Biochemist: The target is a eukaryotic glutaredoxin domain-containing protein, and the binder is a nanobody.

Target: MSAAQTKTDSIIAENAVAVFSKSYCPYCKATKQLLNDLNAKYYSIELDQVDDGSAIQAYLKEKTNQGSVPNIFIGQKHVGGNSDLQAKNKKELEAQLKELNVIVA

Starting nanobody: EVQLVESGGGVVQPGGSLRLSCAASGSISKFNTMAWYRQAPGKQRELVALITRSGSTISADSVKGRFTISRVNAKDTVYLQMNSLRPEDTALYYCYMVQFRVRENLKYWGQGTLVTVSS

Here is the predicted structure of the unmutated complex.
Amino acid sequence: MSAAQTKTDSIIAENAVAVFSKSYCPYCKATKQLLNDLNAKYYSIELDQVDDGSAIQAYLKEKTNQGSVPNIFIGQKHVGGNSDLQAKNKKELEAQLKELNVIVA
Amino acid sequence: EVQLVESGGGVVQPGGSLRLSCAASGSISKFNTMAWYRQAPGKQRELVALITRSGSTISADSVKGRFTISRVNAKDTVYLQMNSLRPEDTALYYCYMVQFRVRENLKYWGQGTLVTVSS
């Protein structure tokens, strides 16, 4: 298993919300804004700012069939991109995040 | 606060089986993620398998179909059943548990149990 695969899988396993992102991506910004508006804790990694970013993105494509960012995981399950996150019922999303202990009660 | 103690490692021939146990000093029902990692000498630690609080499991492709993670909350124990062992499975195997918290997650590692697969 490559270093990029190990790093990616560990990020997903260890964080209730994980956002694989690029710093210039407007959809990544929109994802972060939604999570911030919900006061939700999340982990993000800016793939354009790390040496192994391309390898991580390639692995995510193999793992999820999604090559684009933001690539979002909640509760260790693949959500998809920003449009998938924005399409969720907000009350249900908020309840899910609260159950995962990433929103202050 | 919580201590994790692995057991069940040893020397086994290729094709053999081992069952690793990870006993927790406290309740495992509070953990969101329970996992097995492994590290071969000179290599980075890698995820082997994980199980969530809801019981969903994920395994690394290299062990899929051969290794099964499970847990028994009543015993505060997580298991790794390892079948069809190969020399490349030789590593120190670590138990790992995460409790998600608003500020920082609480993360616990065991000391590791050595698995050696040799002919």

Where is the site?

Structural biologist: It spans the target's first helix, the loop after it, and the C-terminal tail, with Lys41 and Gln76 alongside. Numbering is sequential along each chain, with no antibody scheme. Every structure and outcome here is computed, and none is confirmed by experiment.

Biochemist: Does editing the binder's serine 56 to asparagine enhance affinity?

Structural biologist: No, predicted affinity is comparable. Neither side chain makes steady target contact from this CDR2 position, so the starting design stays.

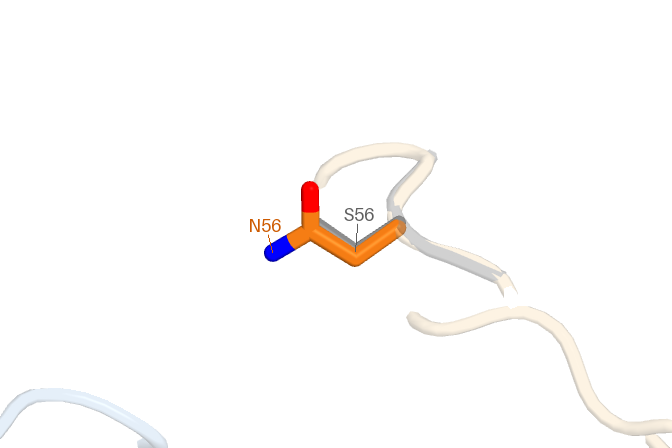
Serine 56 to asparagine, old side chain gray and new orange, with no target residue, otherwise blue, close enough to draw. Only one of the repeated predictions is pictured each time, with dashes for its possible hydrogen bonds; the discussion ignores those that don't recur across predictions.

Biochemist: How does the binder fare with phenylalanine 31 to lysine, threonine 33 to isoleucine and arginine 101 to lysine?

Structural biologist: It is predicted to bind far more weakly, with no reliable pose. In CDR1, Phe31 has no steady contact, while Thr33 packs against target Ala13 and hydrogen-bonds to its backbone. In CDR3, Arg101's backbone bonds to target Lys41. This candidate cannot separate the three edits, and is dropped.

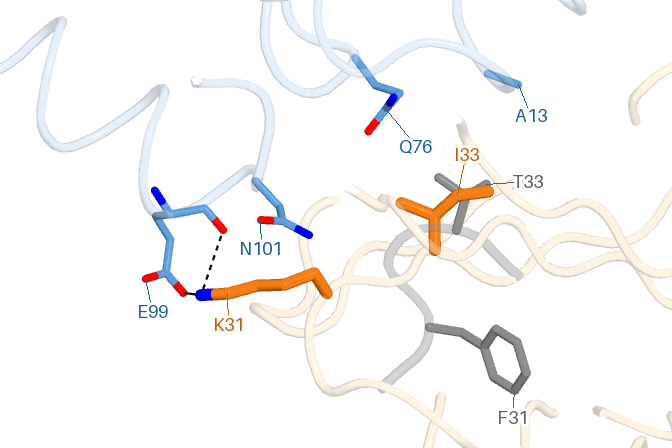
Threonine 33 to isoleucine and phenylalanine 31 to lysine, with target Ala13, Gln76, Glu99 and Asn101.

Biochemist: What follows from threonine 33 to isoleucine alone?

Structural biologist: Decline, and a large predicted one, again without a trustworthy pose. This edit suffices to do the damage. Isoleucine lacks the hydroxyl that bonds to target Ala13 and is also bulkier; either could matter. Thr33 stays.

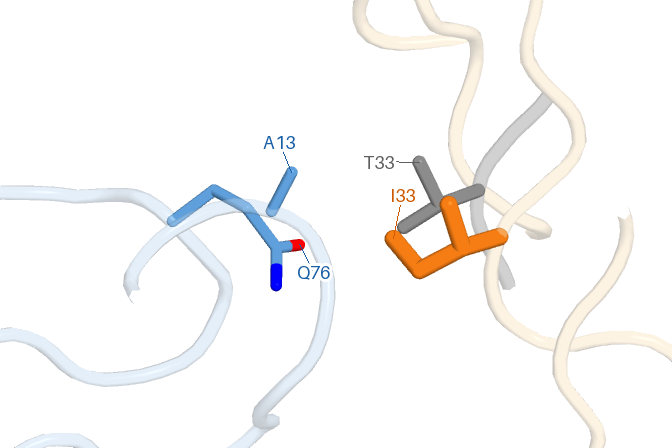
Threonine 33 to isoleucine, with target Ala13 and Gln76.

Biochemist: Which ranks higher, tyrosine 96 to leucine or the starting design?

Structural biologist: The candidate appears stronger in the prediction and becomes the best design so far. At the base of CDR3, leucine gives up tyrosine's hydrogen bond to target Glu14 but still packs there. Binder Lys107 now also meets Glu14, Gln44 touches target Ala3, and Arg103's backbone bonds to target Lys41. The smaller side chain may let the surfaces settle together.

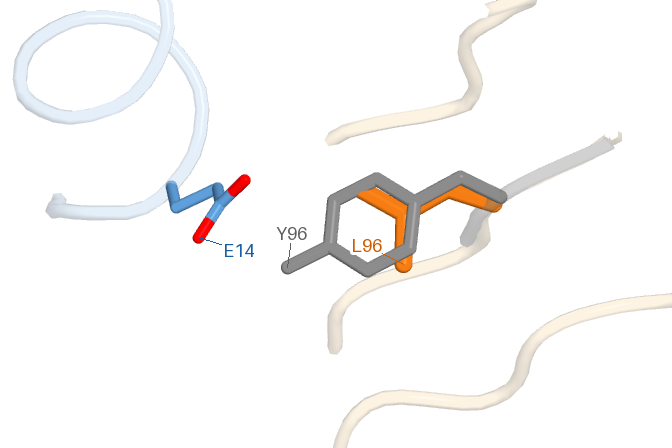
Tyrosine 96 to leucine, with target Glu14.

Biochemist: True or false: threonine 52 to isoleucine boosts affinity.

Structural biologist: False; predicted affinity goes down, so Thr52 stays. This CDR2 threonine only grazes target Gln76, whereas isoleucine packs against it. Added contact doesn't explain a loss, though a greasy group may suit that polar spot poorly.

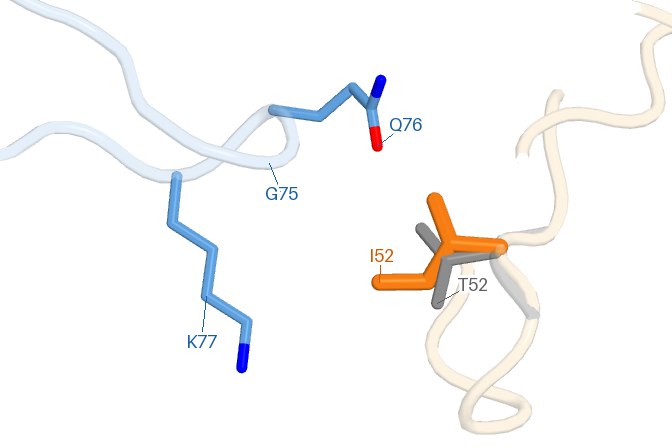
Threonine 52 to isoleucine, with target Gly75, Gln76 and Lys77.

Biochemist: Would phenylalanine 100 to valine make the binder better?

Structural biologist: Probably not; it looks far worse, with no dependable predicted pose. The CDR3 ring lies against target Glu14, Asn15, Ala16 and Leu100, while its backbone bonds to target Asn101. Valine is presumably too small to span that surface, and Phe100 is kept.

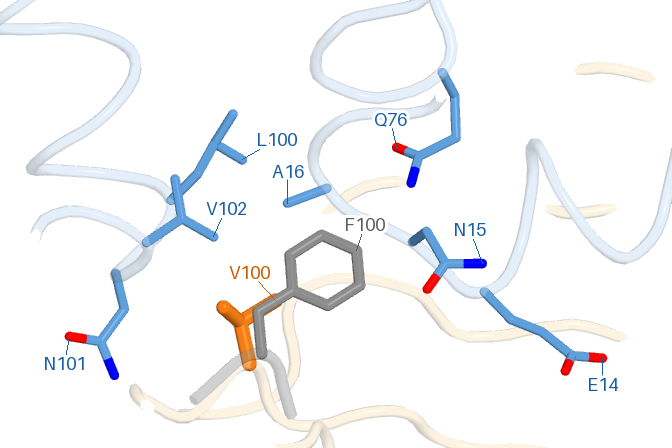
Phenylalanine 100 to valine, laid onto the earlier pose, with target Glu14, Asn15, Ala16 and Leu100.

Biochemist: Do threonine 33 to valine and serine 54 to asparagine enhance affinity?

Structural biologist: Yes, predicted affinity is greatly enhanced, and both are carried forward. Val33 trades hydrogen bonds to target Ala13 and Gln76 for packing on Gln76. Position 54, in CDR2, has no steady contact either way. That points toward valine without isolating it. Since valine also lacks a hydroxyl, isoleucine's earlier trouble was plausibly its size.

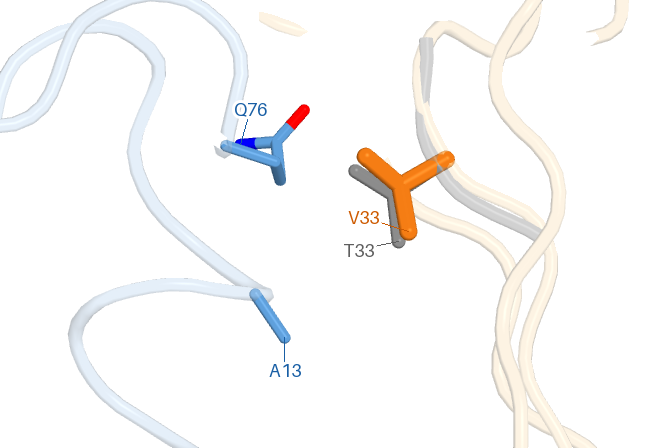
Threonine 33 to valine, with target Ala13 and Gln76.

Biochemist: How does leucine 50 to alanine compare with the best design so far?

Structural biologist: It is predicted to bind far more weakly, so Leu50 stays. This CDR2 leucine rests on target Ala13 and Gln76, and alanine reaches neither, probably leaving a gap. Binder Glu46 gains contact with target Thr6, apparently little compensation.

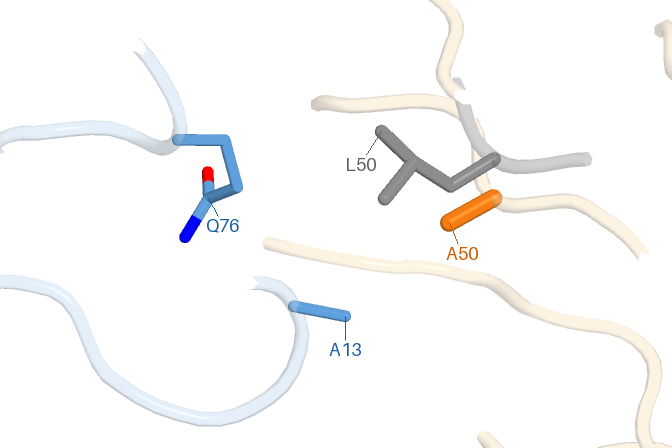
Leucine 50 to alanine, with target Ala13 and Gln76.

Biochemist: Give me a verdict on asparagine 32 to tyrosine, serine 56 to aspartate and arginine 103 to glycine together.

Structural biologist: Improvement, as predicted, making this the best design so far. Tyr32 in CDR1 reaches target Leu100, where asparagine had no steady contact. Asp56 packs and forms a salt bridge with target Lys77, which serine only brushed. Gly103 keeps the backbone bond to target Lys41, and binder Arg53 gains one to the backbone of target Glu99. The ring and the charge pair both look helpful, but neither is isolated.

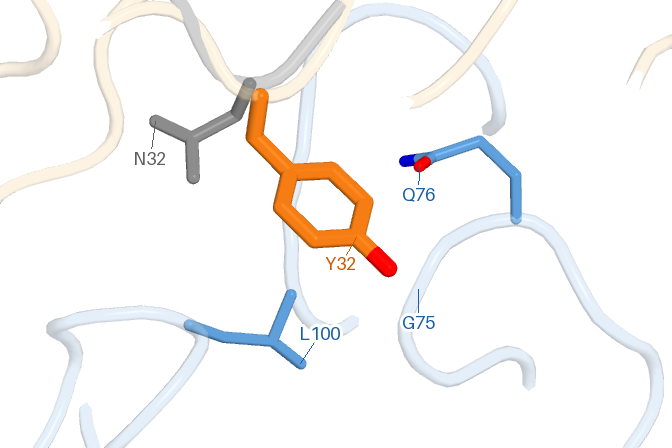
Asparagine 32 to tyrosine, with target Gly75, Gln76 and Leu100.

Biochemist: Rank asparagine 54 to tyrosine plus aspartate 56 to tryptophan against the best design so far.

Structural biologist: The best design so far is predicted to bind much more strongly, and stands. Tyr54 moves from asparagine's faint touch on target Glu99 to packing on Gln76 and Lys77, while Trp56 lies on target Ile12 and Ala13. The Lys77 salt bridge and binder Arg53's bond to Glu99 vanish. Two large rings seem to displace CDR2.

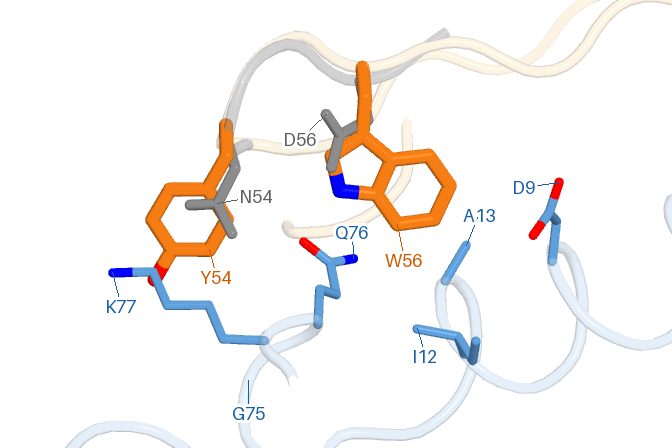
Aspartate 56 to tryptophan and asparagine 54 to tyrosine, the old binder laid onto the new pose, with target Ile12, Ala13, Gln76 and Lys77.

Biochemist: True or false: aspartate 56 to tryptophan, valine 102 to tyrosine and asparagine 105 to serine boost affinity.

Structural biologist: False; predicted affinity drops sharply, and none is kept. Trp56 exchanges the salt bridge for packing on target Gln76. In CDR3, Tyr102 retains the backbone pairing with target Asn101 but loses valine's packing on target Val102, Ile103 and Val104. Ser105 still bonds to target Glu14's backbone but no longer to Lys41. Binder Leu47, Arg53 and Arg101 lose contacts too, so no single edit can be blamed.

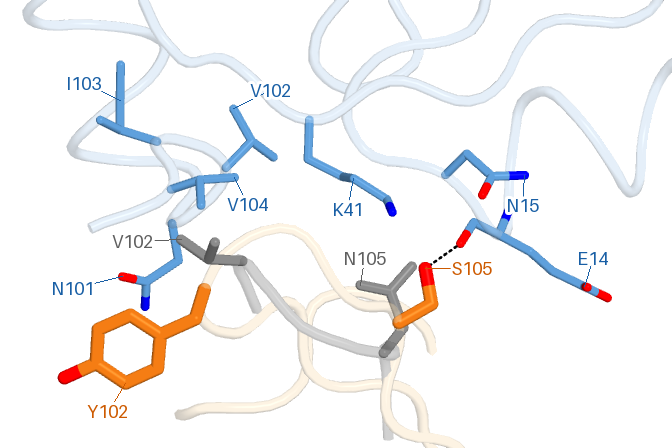
Valine 102 to tyrosine and asparagine 105 to serine, with target Glu14, Lys41 and Asn101 through Val104.

Biochemist: Would asparagine 105 to tyrosine make the binder better?

Structural biologist: Probably not; the prediction is far worse and settles on no convincing pose. Asparagine's compact amide links target Lys41 and the backbone of Glu14. A long ring probably cannot fit that geometry, so Asn105 stays.

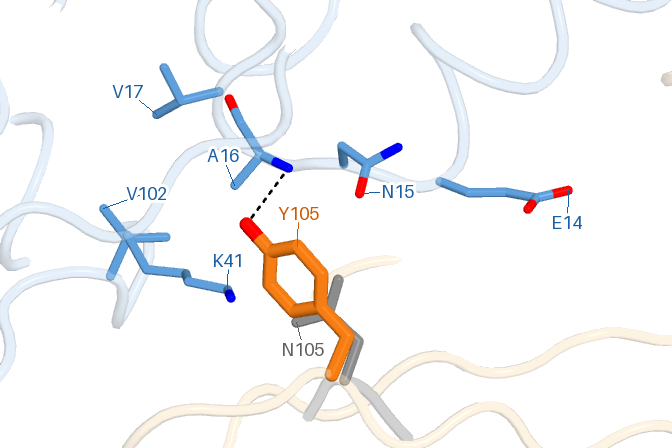
Asparagine 105 to tyrosine, with target Glu14, Asn15 and Lys41.

Biochemist: Does lysine 107 to glycine enhance affinity?

Structural biologist: No, predicted affinity is greatly diminished, and the pose becomes uncertain. This CDR3 lysine packs along target Glu14 and pairs with its charge. Glycine can do neither and may also loosen the loop. Lys107 is retained.

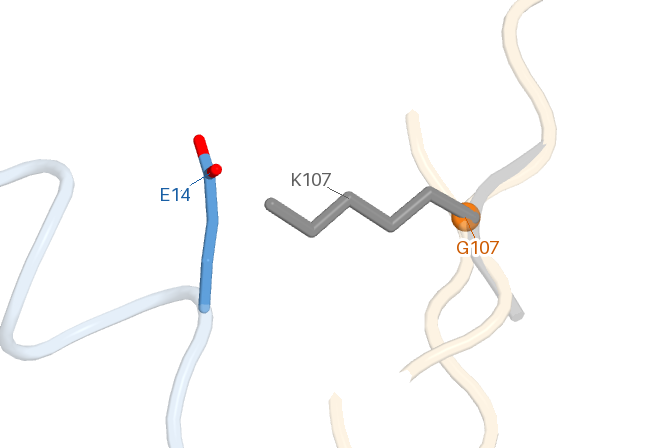
Lysine 107 to glycine, laid onto the earlier pose, with target Glu14.

Biochemist: How does the candidate with tyrosine 32 to phenylalanine bind?

Structural biologist: Much as the best design so far does, by prediction, so Tyr32 stays. Phenylalanine still covers target Leu100 and also touches Asn101. Binder Arg53 gains a salt bridge to target Glu99, while Asp56 loses packing on target Lys77. The hydroxyl seems dispensable.

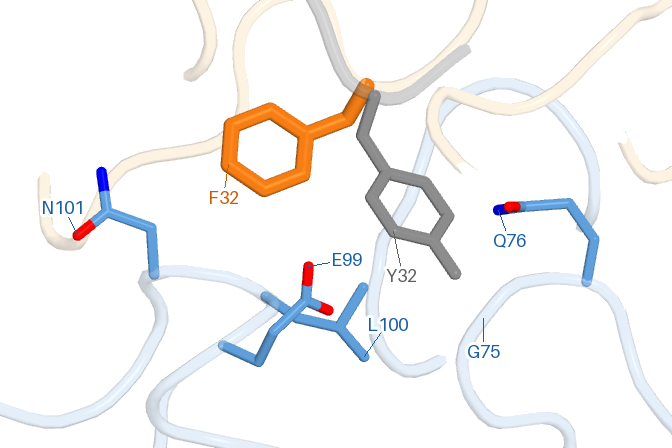
Tyrosine 32 to phenylalanine, with target Glu99, Leu100 and Asn101.

Biochemist: The consequence of arginine 101 to asparagine?

Structural biologist: None to speak of in the prediction, and arginine remains. The bond to target Lys41 comes from the binder's backbone, which asparagine supplies equally well.

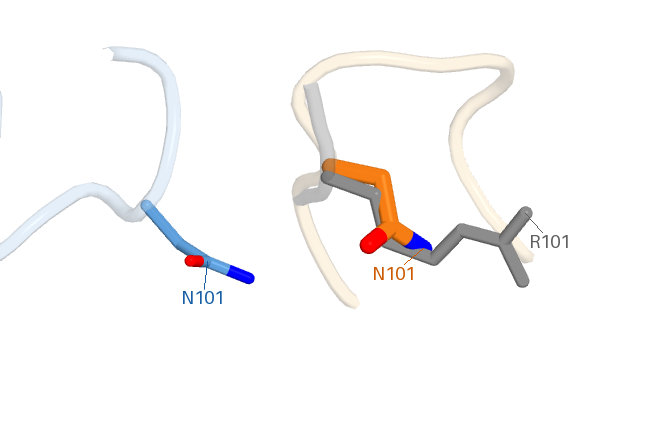
Arginine 101 to asparagine, with target Asn101.

Biochemist: Rank leucine 96 to methionine, arginine 101 to asparagine and valine 102 to alanine, together, against the best design so far.

Structural biologist: The best design so far is predicted to be far stronger, and stays; the candidate has no credible pose. The edit at 101 is tolerated alone, so suspicion falls on the others. Alanine offers less to the target's hydrophobic tail, and flexible methionine may sit differently from leucine against target Glu14.

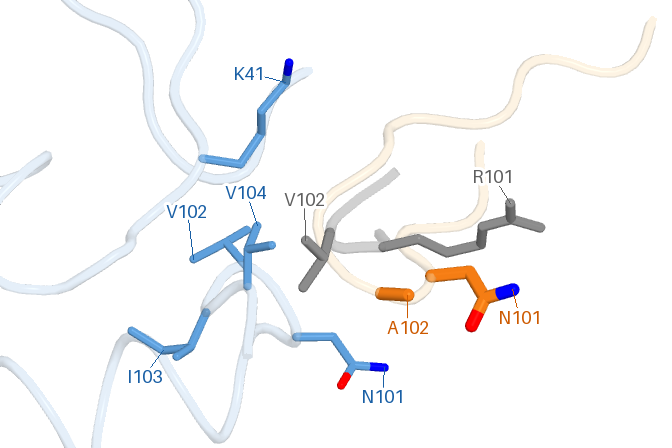
Valine 102 to alanine and arginine 101 to asparagine, with target Lys41 and Asn101 through Val104.

Biochemist: True or false: isoleucine 58 to serine boosts affinity.

Structural biologist: False; predicted affinity stays about level, and Ile58 remains. Serine loses this CDR2 position's packing on target Gln76, and binder Val102 loses touch with target Ile103, while framework Tyr37 gains a hydrogen bond to target Ser10. Either these offset each other or the isoleucine contributes little.

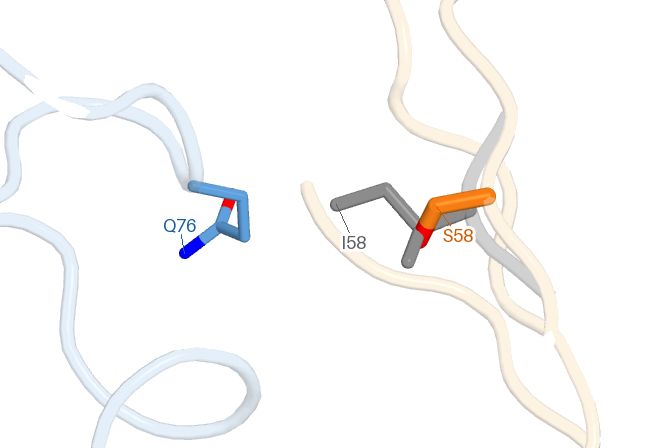
Isoleucine 58 to serine, with target Gln76.

Biochemist: Would arginine 101 to serine make the binder better?

Structural biologist: Probably not; predicted binding looks about unchanged, so it isn't adopted. The backbone bond to target Lys41 persists, again suggesting that this side chain matters little.

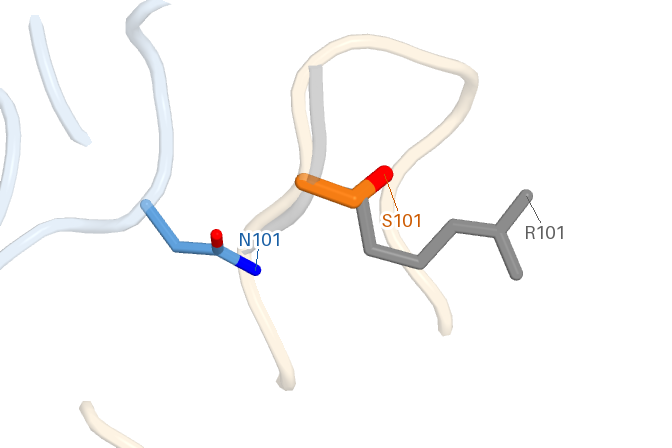
Arginine 101 to serine, with target Asn101.

Biochemist: Do leucine 96 to tyrosine and phenylalanine 100 to tyrosine enhance affinity?

Structural biologist: No, predicted affinity is much diminished, and both are dropped. Tyr96 still packs on target Glu14, but Tyr100 loses that contact and hydrogen-bonds to target Gln76. Binder Val33 and Leu50 come away from Gln76, and Tyr37 loses its bond to Glu14. The new hydroxyl may disturb that packing, but the edit at 96 also reverses an earlier gain.

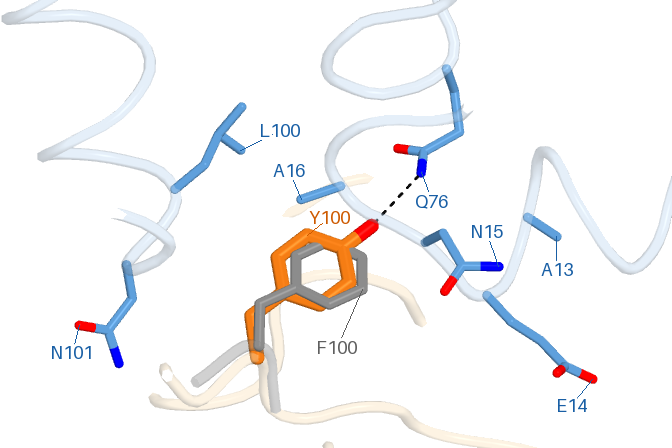
Phenylalanine 100 to tyrosine, with target Glu14, Asn15, Ala16, Gln76 and Leu100.

Biochemist: Which design is best overall?

Structural biologist: The one carrying Tyr32, Val33, Asn54, Asp56, Leu96 and Gly103. It is predicted to bind far better than the start, with a confidently modelled interface.

Final nanobody: EVQLVESGGGVVQPGGSLRLSCAASGSISKFYVMAWYRQAPGKQRELVALITRNGDTISADSVKGRFTISRVNAKDTVYLQMNSLRPEDTALYYCLMVQFRVGENLKYWGQGTLVTVSS

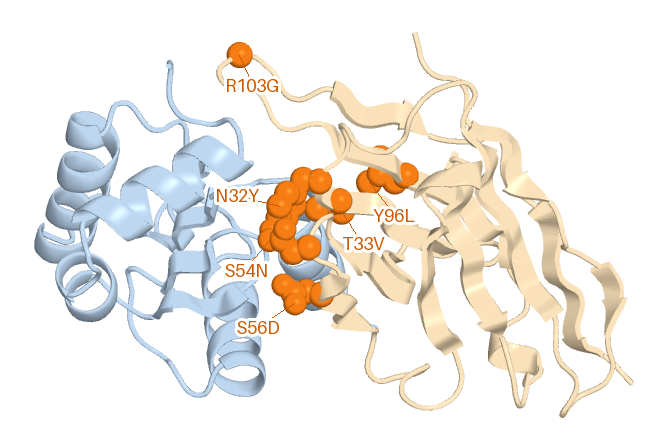
The final complex, target pale blue and binder pale orange, with side chains that differ from the start as orange spheres.

Biochemist: What does this target want from a binder?

Structural biologist: The predictions favor surrounding target Glu14 with the binder's Leu96, Phe100, Asn105 and Lys107: an aliphatic group, a plain ring, a small amide and a positive charge, supported by Tyr37's hydrogen bond. Near target Ala13 and Gln76, they favor closely sized hydrophobic side chains, Val33 and Leu50. Valine at binder 102 suits the target's tail, an aromatic ring at 32 suits target Leu100, and aspartate at 56 complements target Lys77, though these three are judged within combined edits. Binder positions 101 and 103 bond through their backbones and seem permissive, as does the side chain at 58.

The predictions disfavor isoleucine at 33 or 52, tyrosine at 96 or 105, and stripping down the side chains at 50, 100 or 107. Both candidates with tryptophan at 56 also fare poorly. Fit and matched charge appear to count for more than simply adding contact.